Side-chain replacements in an antibody Fv modelled against a DUF2535 family protein

The target is a DUF2535 family protein from Bacillaceae, possibly a single domain of it: MLTKTIEFKSKYGRKVKISEVPVLKKDSPLYLRVNLRLHQFITKVMNHNEPKTIFSFREHLKRTTKWSEYEEIYQSEELKNNA

The starting Fv, numbered sequentially along each chain, is: VH: EVQLQQSGPELVQPGASVKISCKTSGYSFTNDFYHWVKQSHGKSLEWIGGIGELFDFLSYKQSFKDKATLTVDKSSSTAYMELNSLTSEDSAVYYCATGFLEYWGQGTLVTVSA VL: DILLTQSPAILSVSPGERVSFSCRASQSVGGDLHWFQQRINGSPRLLIEYATTLQSGIPSRFSGSGSGTDFTLTINSVESEDIADYYCQQDDNLPLTFGSGTKLEIK

Predicted starting complex, target first:
């Protein structure tokens, strides 16, 4: 599975990173839902006023959603691609 | 602090189009994602659609796909919604809001005269 | 589309009373249920996100509970400034949907 890390400066001036962001094709069935949730998470991180600077999108989804719907995005993509 | 300022009220004839603007001020990454919401008099809130160019998001509720067109001008931090072929059923207050509906504009009243 | 059913449509209470607003989803939304306040002539205001998390600047008399399909917003001691319409909203799935609302009246 392909993931990426995005980096930006929060409104409090801290350089922050969001890791484990999935790289999805536009025709993926979860493309729009994942992108909506990513925008929402970026907004939370932008407004974060604590020392933490690295945030996992995967852990965010686990905590805030029906993880069973998203879990496959992160599992076995290389096995699926090689099959 | 984030503020969303919408364009003023519109009084229009049936069949016309309107383009509502939503200008964001204040420091916020959320300026890159907007939702639009319709509220008819005495009725609940109805999501029209959302647009966020950073991650190529554009989605409409099915009933608005042929009614509304959402765009963003990033250089001016302004989102737009165009409503076409207006009828009396389109008379409502229209809101813009940011990423997870945390910040809302003041609303734009659209009145379609008979 | 996920239907959010709010009950009752109108709550009429005296200042200082405890009041609860009900929201039921037509299918599970997990914890993706949020609560809004809208005063007369005002814009919606986010009160509670993810069913239970109080937004910054919202008085602690507001609280939320529930998961899945059944959710509750509670004001533990109503004040006159709480006169408003209250809406639940889900973002578990597209399209985003709002409940029909509950009007709070103060005697």
């Amino acid at each position: 599975m392909l993931t990426k890390t995005i980096e930006f400066k929060s409104k409090y001036g801290r350089k922050v990173k969001i890791s484990e962001v999935p790289v999805l094709k536009k025709d993926s069935p979860l493309y729009l839902r994942v992108n909506l949730r990513l925008h929402q998470f970026i907004t939370k991180v932008m407004n974060h006023n604590e020392p933490k600077t690295i945030f996992s999108f995967r852990e965010h989804l686990k905590r805030t959603t029906k993880w069973s719907e998203y879990e496959e995005i992160y599992q076995s993509e290389e096995l699926k691609n090689n099959a | 602090e984030v503020q969303l300022q919408q364009s003023g009220p519109e009084l229009v004839q049936p069949g016309a189009s309107v383009k509502i603007s939503c200008k964001t001020s204040g420091y916020s990454f959320t300026n890159d994602f907007y939702h639009w919401v319709k509220q008819s008099h005495g009725k609940s809130l109805e999501w029209i659609g959302g647009i966020g160019e950073l991650f190529d998001f554009l989605s409409y509720k099915q009933s608005f796909k042929d009614k509304a067109t959402l765009t963003v001008d990033k250089s001016s931090s302004t989102a737009y919604m165009e409503l076409n072929s207006l009828t009396s059923e389109d008379s409502a207050v229209y809101y813009c809001a940011t990423g997870f509906l945390e910040y809302w504009g003041q609303g734009t009243l659209v009145t379609v005269s008979a | 589309d996920i239907l959010l059913t709010q009950s009752p449509a109108i709550l009429s209470v005296s200042p200082g009373e405890r009041v609860s607003f009900s929201c039921r989803a037509s299918q599970s939304v997990g914890g993706d249920l949020h609560w809004f306040q809208q005063r007369i002539n005002g814009s919606p205001r986010l009160l509670i996100e993810y069913a239970t998390t109080l937004q910054s600047g919202i008085p602690s008399r507001f609280s939320g509970s529930g998961s899945g399909t059944d959710f509750t917003l509670t004001i533990n001691s109503v004040e006159s400034e709480d006169i408003a319409d209250y809406y639940c909203q889900q973002d578990d799935n597209l399209p985003l949907t709002f409940g029909s609302g509950t009007k709070l009246e103060i005697k």

All structures and effects on binding described here come from computation, not from experiment.

The starting Fv serves as the working design until a variant surpasses it. The first design carries heavy-chain F33Y, in CDR-H1, where the phenylalanine rests against target L36 and H39. It is far inferior by the score. No reliable pose emerges, but one possibility is that the added hydroxyl finds neither room nor a partner against this helix.

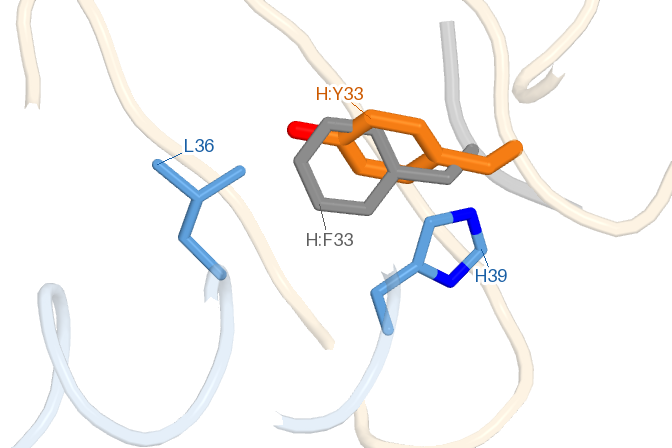
Heavy-chain F33Y near target L36 and H39, with the old side chain gray, the new one orange and target residues blue. Here and below, any dashes link polar atoms that lie close in one sampled model; the text goes by what most predictions agree on, which may be fewer bonds.

Heavy-chain N31D, in the same loop, alters an asparagine that has no steady contact with the target. The replacement is predicted to be advantageous and enters the working design. The aspartate lies against target H39 and hydrogen-bonds to it, while light-chain D92 loses its salt bridge to target R37. A carboxylate is a good acceptor for a histidine NH, which may explain the gain.

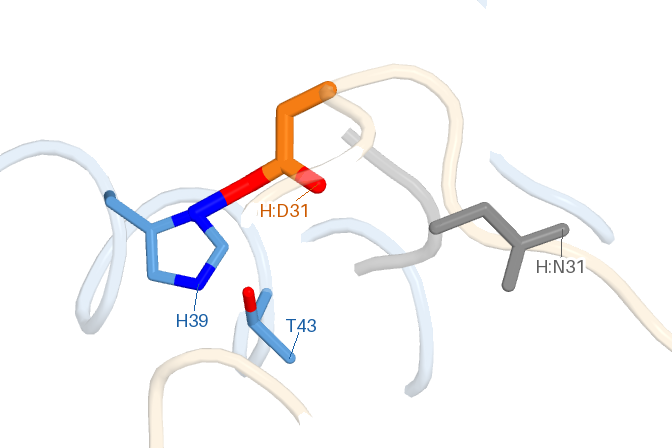
Heavy-chain N31D near target H39 and T43, with the old binder laid onto the new pose.

In CDR-H2, heavy-chain D56G removes a side chain that forms a salt bridge with target K26 and leans on target Y31. The result is a much poorer predicted binder, with no dependable pose. Glycine can supply neither contact and may also loosen the loop.

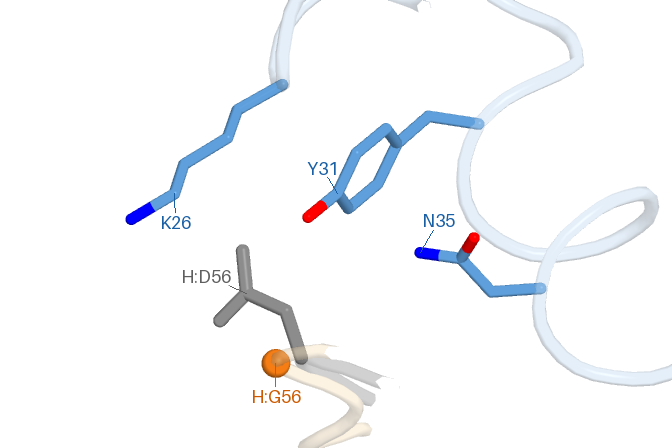
Heavy-chain D56G near target K26, Y31 and N35.

Light-chain G30Y places an aromatic ring in CDR-L1, where the glycine only grazes target K66. It is predicted to destabilize the complex severely, and the Fv cannot be placed with confidence. The loop may be unable to take a bulky residue here without shifting.

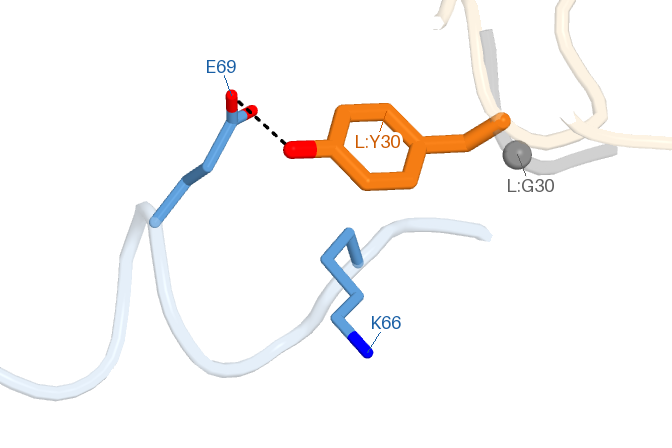
Light-chain G30Y near target K66 and E69.

Heavy-chain F57L exchanges the CDR-H2 ring that lies on target L32 and L36 for a smaller aliphatic group. This design is markedly inferior by the score and has no trustworthy pose. Since leucine is also nonpolar, the patch probably needs the breadth and flatness of the ring.

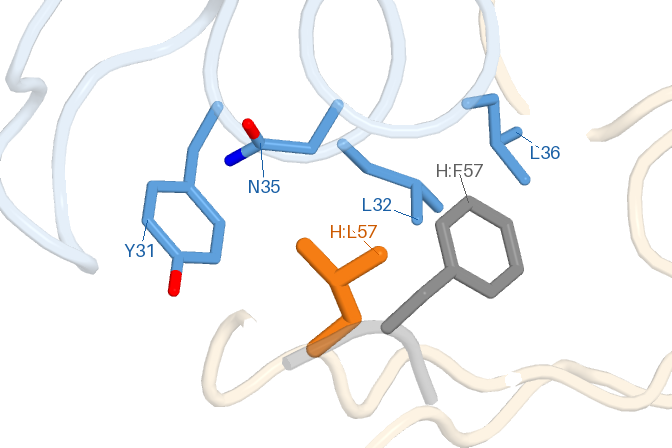
Heavy-chain F57L near target Y31, L32, N35 and L36.

Heavy-chain E102D shortens a CDR-H3 glutamate that just brushes target T43. Although the charge is preserved, the replacement is predicted to be highly damaging, and the pose becomes uncertain. So faint a contact does not explain the loss.

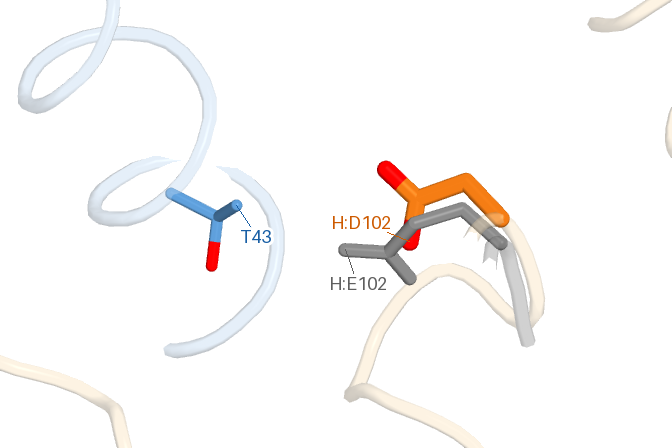
Heavy-chain E102D near target T43.

The next design combines heavy-chain F29R/F57G. F29, in CDR-H1, has no steady target contact, whereas F57 covers target L32 and L36. The pair gives a far poorer predicted binder, without a credible pose. Losing the F57 ring could suffice, given the result with leucine, so the effect of the arginine remains unknown.

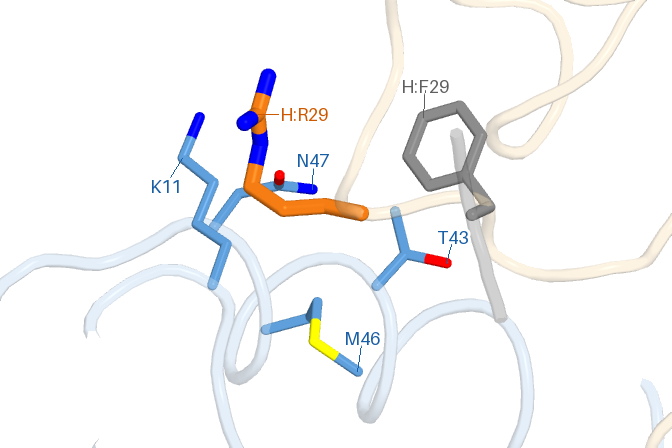
Heavy-chain F29R near target K11, T43, M46 and N47, with the variant laid onto the earlier design's pose.

Light-chain L96H changes a CDR-L3 leucine that scarcely reaches target L36. A large destabilization is predicted, and no pose is convincing. The target contact says little about why, although this position commonly packs between the two variable domains, where a polar ring might be disruptive.

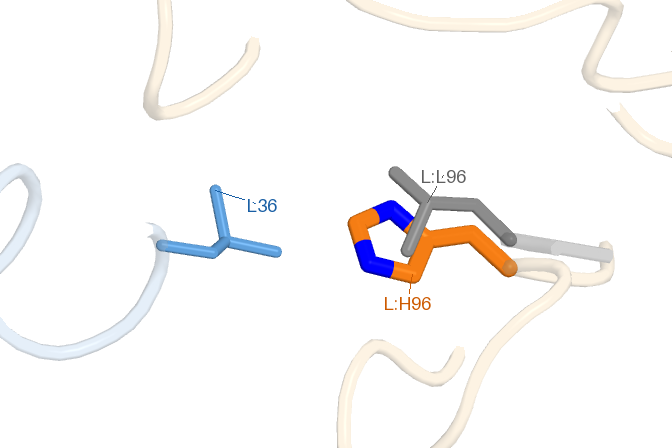
Light-chain L96H near target L36.

Heavy-chain D31N/E102S restores the asparagine in place of the aspartate bonded to target H39, and trims the glutamate that skims target T43. The design is inferior by the score. Neither new residue holds a steady target contact. Heavy-chain F100 gives up target K44 and meets target L36, and light-chain N93 gains a hydrogen bond to target R33. The decline is consistent with the earlier benefit of D31, though the serine may contribute.

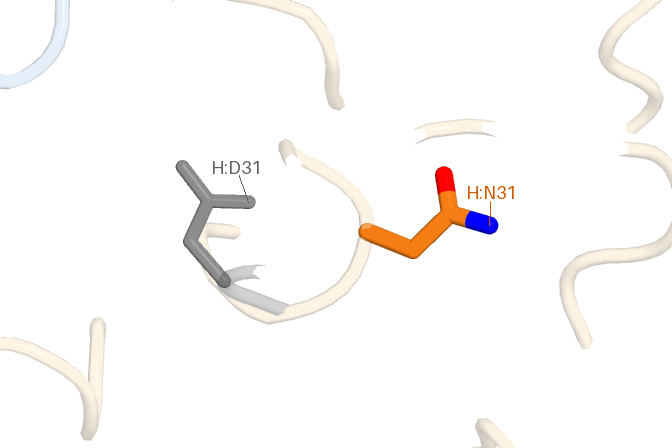
Heavy-chain D31N, with the old binder laid onto the new pose and no target residue close enough to be drawn.

Heavy-chain F57Y is next paired with light-chain D32Y. The former adds a hydroxyl to the ring on target L32 and L36, and the latter removes a CDR-L1 salt bridge to target R37. Together they are predicted to be very damaging. With no reliable pose, either tyrosine could be responsible, perhaps through crowding.

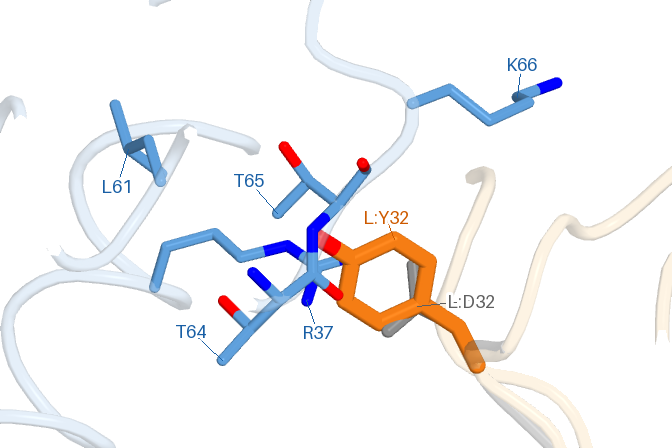
Light-chain D32Y near target R37, L61, T64, T65 and K66, with the variant laid onto the earlier design's pose.

Light-chain D92L concerns a CDR-L3 residue that makes a backbone hydrogen bond with target R33 and a salt bridge with target K66, but also lies near the like-charged target E69. The variant is a poorer predicted binder, and its pose is unresolved. In these largely basic surroundings, the attraction lost presumably outweighs the repulsion relieved.

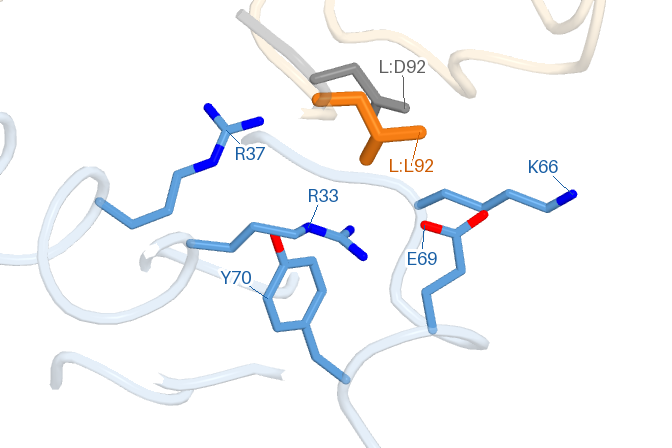
Light-chain D92L near target R33, R37, K66, E69 and Y70.

Heavy-chain S59W greatly enlarges a CDR-H2 serine that is in marginal contact with target L32. It is predicted to destabilize the complex strongly, leaving no well-defined pose. A light touch need not imply spare room, and the indole may simply be too large.

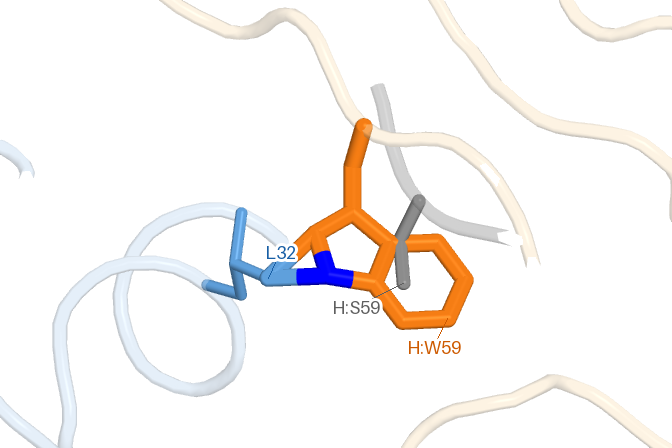
Heavy-chain S59W near target L32.

Light-chain E49Y replaces a framework glutamate that forms a salt bridge with target K44. This design is far superior by the score and becomes the working design. The tyrosine packs against K44, and contacts appear elsewhere: heavy-chain F29 meets target I42, light-chain S28 meets target K66, and light-chain G31 forms a backbone-to-backbone hydrogen bond with target T64. A ring can cover the long hydrocarbon stem of lysine, which may be worth more than an exposed ion pair, and the distant changes suggest that the whole Fv settles differently.

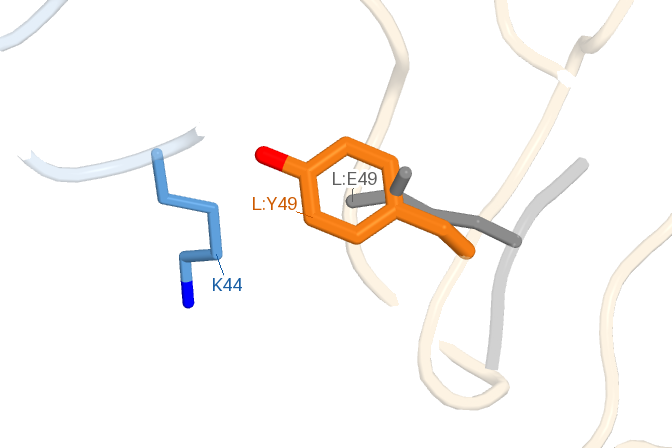
Light-chain E49Y near target K44.

Heavy-chain F57L is then combined with light-chain Y50R. F57 still lies on target L32 and L36, while Y50, in CDR-L2, hydrogen-bonds to target Q40 and rests on target H60 and T64. The combination is a much poorer predicted binder and yields no dependable pose. Arginine might be repelled by the basic residues nearby, but F57L was already costly alone, so the share of Y50R cannot be judged.

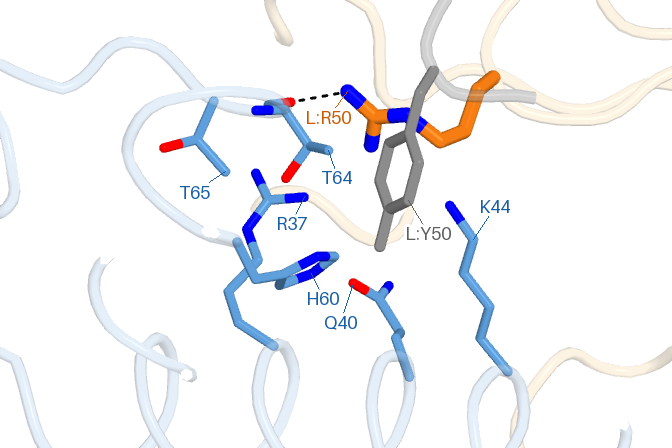
Light-chain Y50R near target R37, Q40, K44, H60, T64 and T65.

Another design joins heavy-chain F55Y with light-chain D32L. F55, in CDR-H2, makes a backbone hydrogen bond with target N35 and packs against target L38, H39 and I42, while D32 pairs with target R37 and touches target T65. The replacements are together predicted to stabilize the complex, and both are carried forward. Y55 keeps the contacts of the phenylalanine, and the new leucine lies against target R37, T64 and T65. Light-chain S28 and N93 lose their packing on target K66 and R33, respectively. The changed contacts hint at the leucine as the source of the gain, but this design alone cannot separate the two.

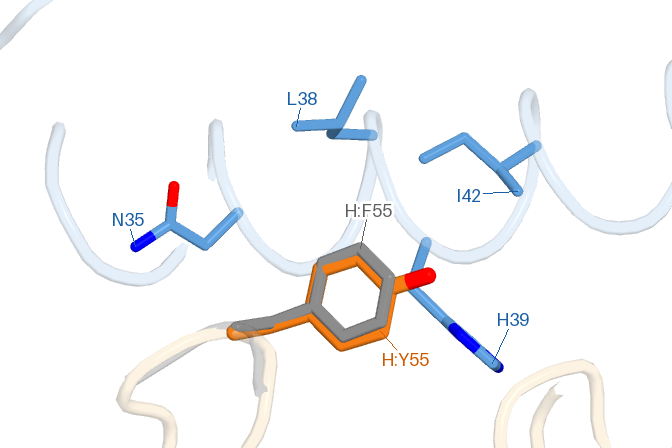
Heavy-chain F55Y near target N35, L38, H39 and I42.

Light-chain G30W revisits the CDR-L1 glycine, which now lightly touches target T64, T65 and K66. It is inferior by the score. The tryptophan packs on T65 and K66 and hydrogen-bonds to the T65 backbone, but light-chain G31 loses its backbone bond to T64 and light-chain L32 loses contact with that residue too. The ring apparently earns its contacts by displacing more valuable ones.

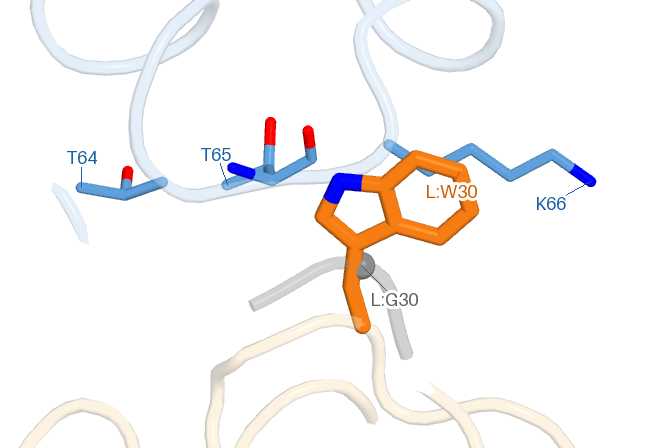
Light-chain G30W near target T64, T65 and K66.

Light-chain G30F puts a smaller ring at the same glycine, beside target T64, T65 and K66. The replacement is predicted to be damaging. Phenylalanine packs on T65 and K66, and light-chain G31 and L32 again lose their hold on T64. All three aromatic residues tried here fare worse than glycine, which suggests that the loop needs to be compact or flexible at this point.

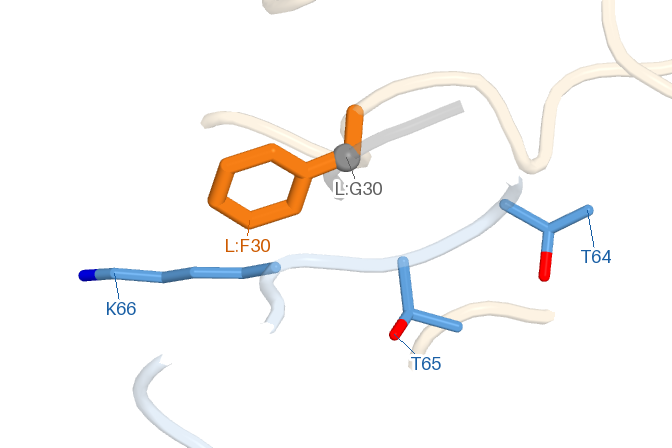
Light-chain G30F near target T64, T65 and K66.

Light-chain L32D returns aspartate to the position where leucine packs on target R37, T64 and T65, leaving heavy-chain Y55 in place. It is predicted to destabilize the complex greatly. The salt bridge to R37 returns, and new hydrogen bonds link heavy-chain D56 to target N35, light-chain S28 to target K66 and light-chain Q55 to target K44. However, the backbone bond between light-chain G31 and target T64 disappears. This reversal isolates the leucine as beneficial, probably because it fits the nonpolar parts of the arginine and threonines and helps seat the loop. Y55 has no demonstrated benefit of its own.

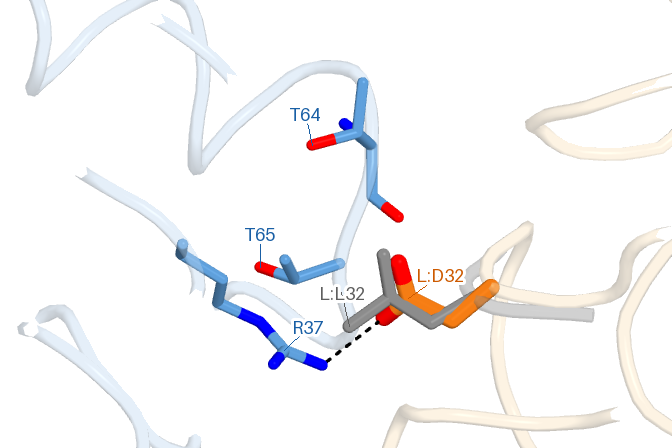
Light-chain L32D near target R37, T64 and T65.

The best design overall carries heavy-chain N31D/F55Y and light-chain D32L/E49Y. It is far superior to the starting Fv by the score, and its modelled interface is confident.

Its sequence is: VH: EVQLQQSGPELVQPGASVKISCKTSGYSFTDDFYHWVKQSHGKSLEWIGGIGELYDFLSYKQSFKDKATLTVDKSSSTAYMELNSLTSEDSAVYYCATGFLEYWGQGTLVTVSA VL: DILLTQSPAILSVSPGERVSFSCRASQSVGGLLHWFQQRINGSPRLLIYYATTLQSGIPSRFSGSGSGTDFTLTINSVESEDIADYYCQQDDNLPLTFGSGTKLEIK

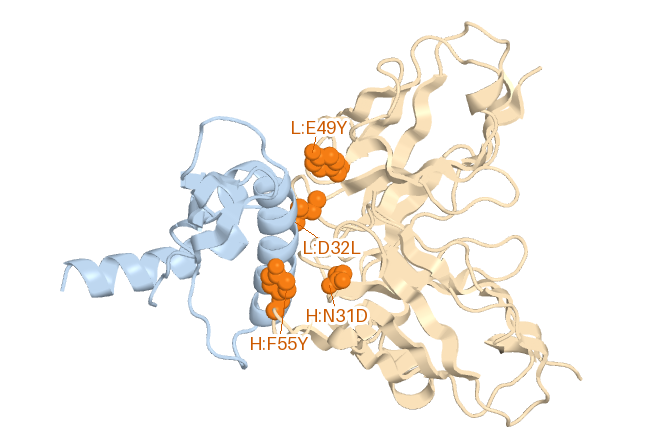
The whole final complex, with the target pale blue, the binder pale orange and side chains that differ from the start as orange spheres.

The predictions favor aromatic cover for the target's helical surface from L32 to K44. Heavy-chain F33 and F57 are best left as phenylalanine, with a ring at heavy-chain position 55 against target L38, H39 and I42. Heavy-chain F100 and light-chain Y50, neither replaced alone, cover target Q40, T43 and K44, and target H60 and T64, respectively. Acids are favored at heavy-chain D56, facing target K26, and light-chain D92, facing target R33, while the untested light-chain D91 pairs with target R37. Aspartate is also preferred at heavy-chain position 31, although its bond to target H39 is not a steady feature of the final model.

A basic target residue does not always call for an acid, since light-chain Y49 against target K44 and light-chain L32 against target R37 both outperform salt bridges in the predictions. Light-chain G30 is best kept small, preserving the neighboring backbone bond to target T64. The changes to avoid are aromatic bulk there, tryptophan at heavy-chain position 59, a hydroxyl on heavy-chain F33, loss of the heavy-chain F57 ring, histidine at light-chain position 96 and shortening of heavy-chain E102.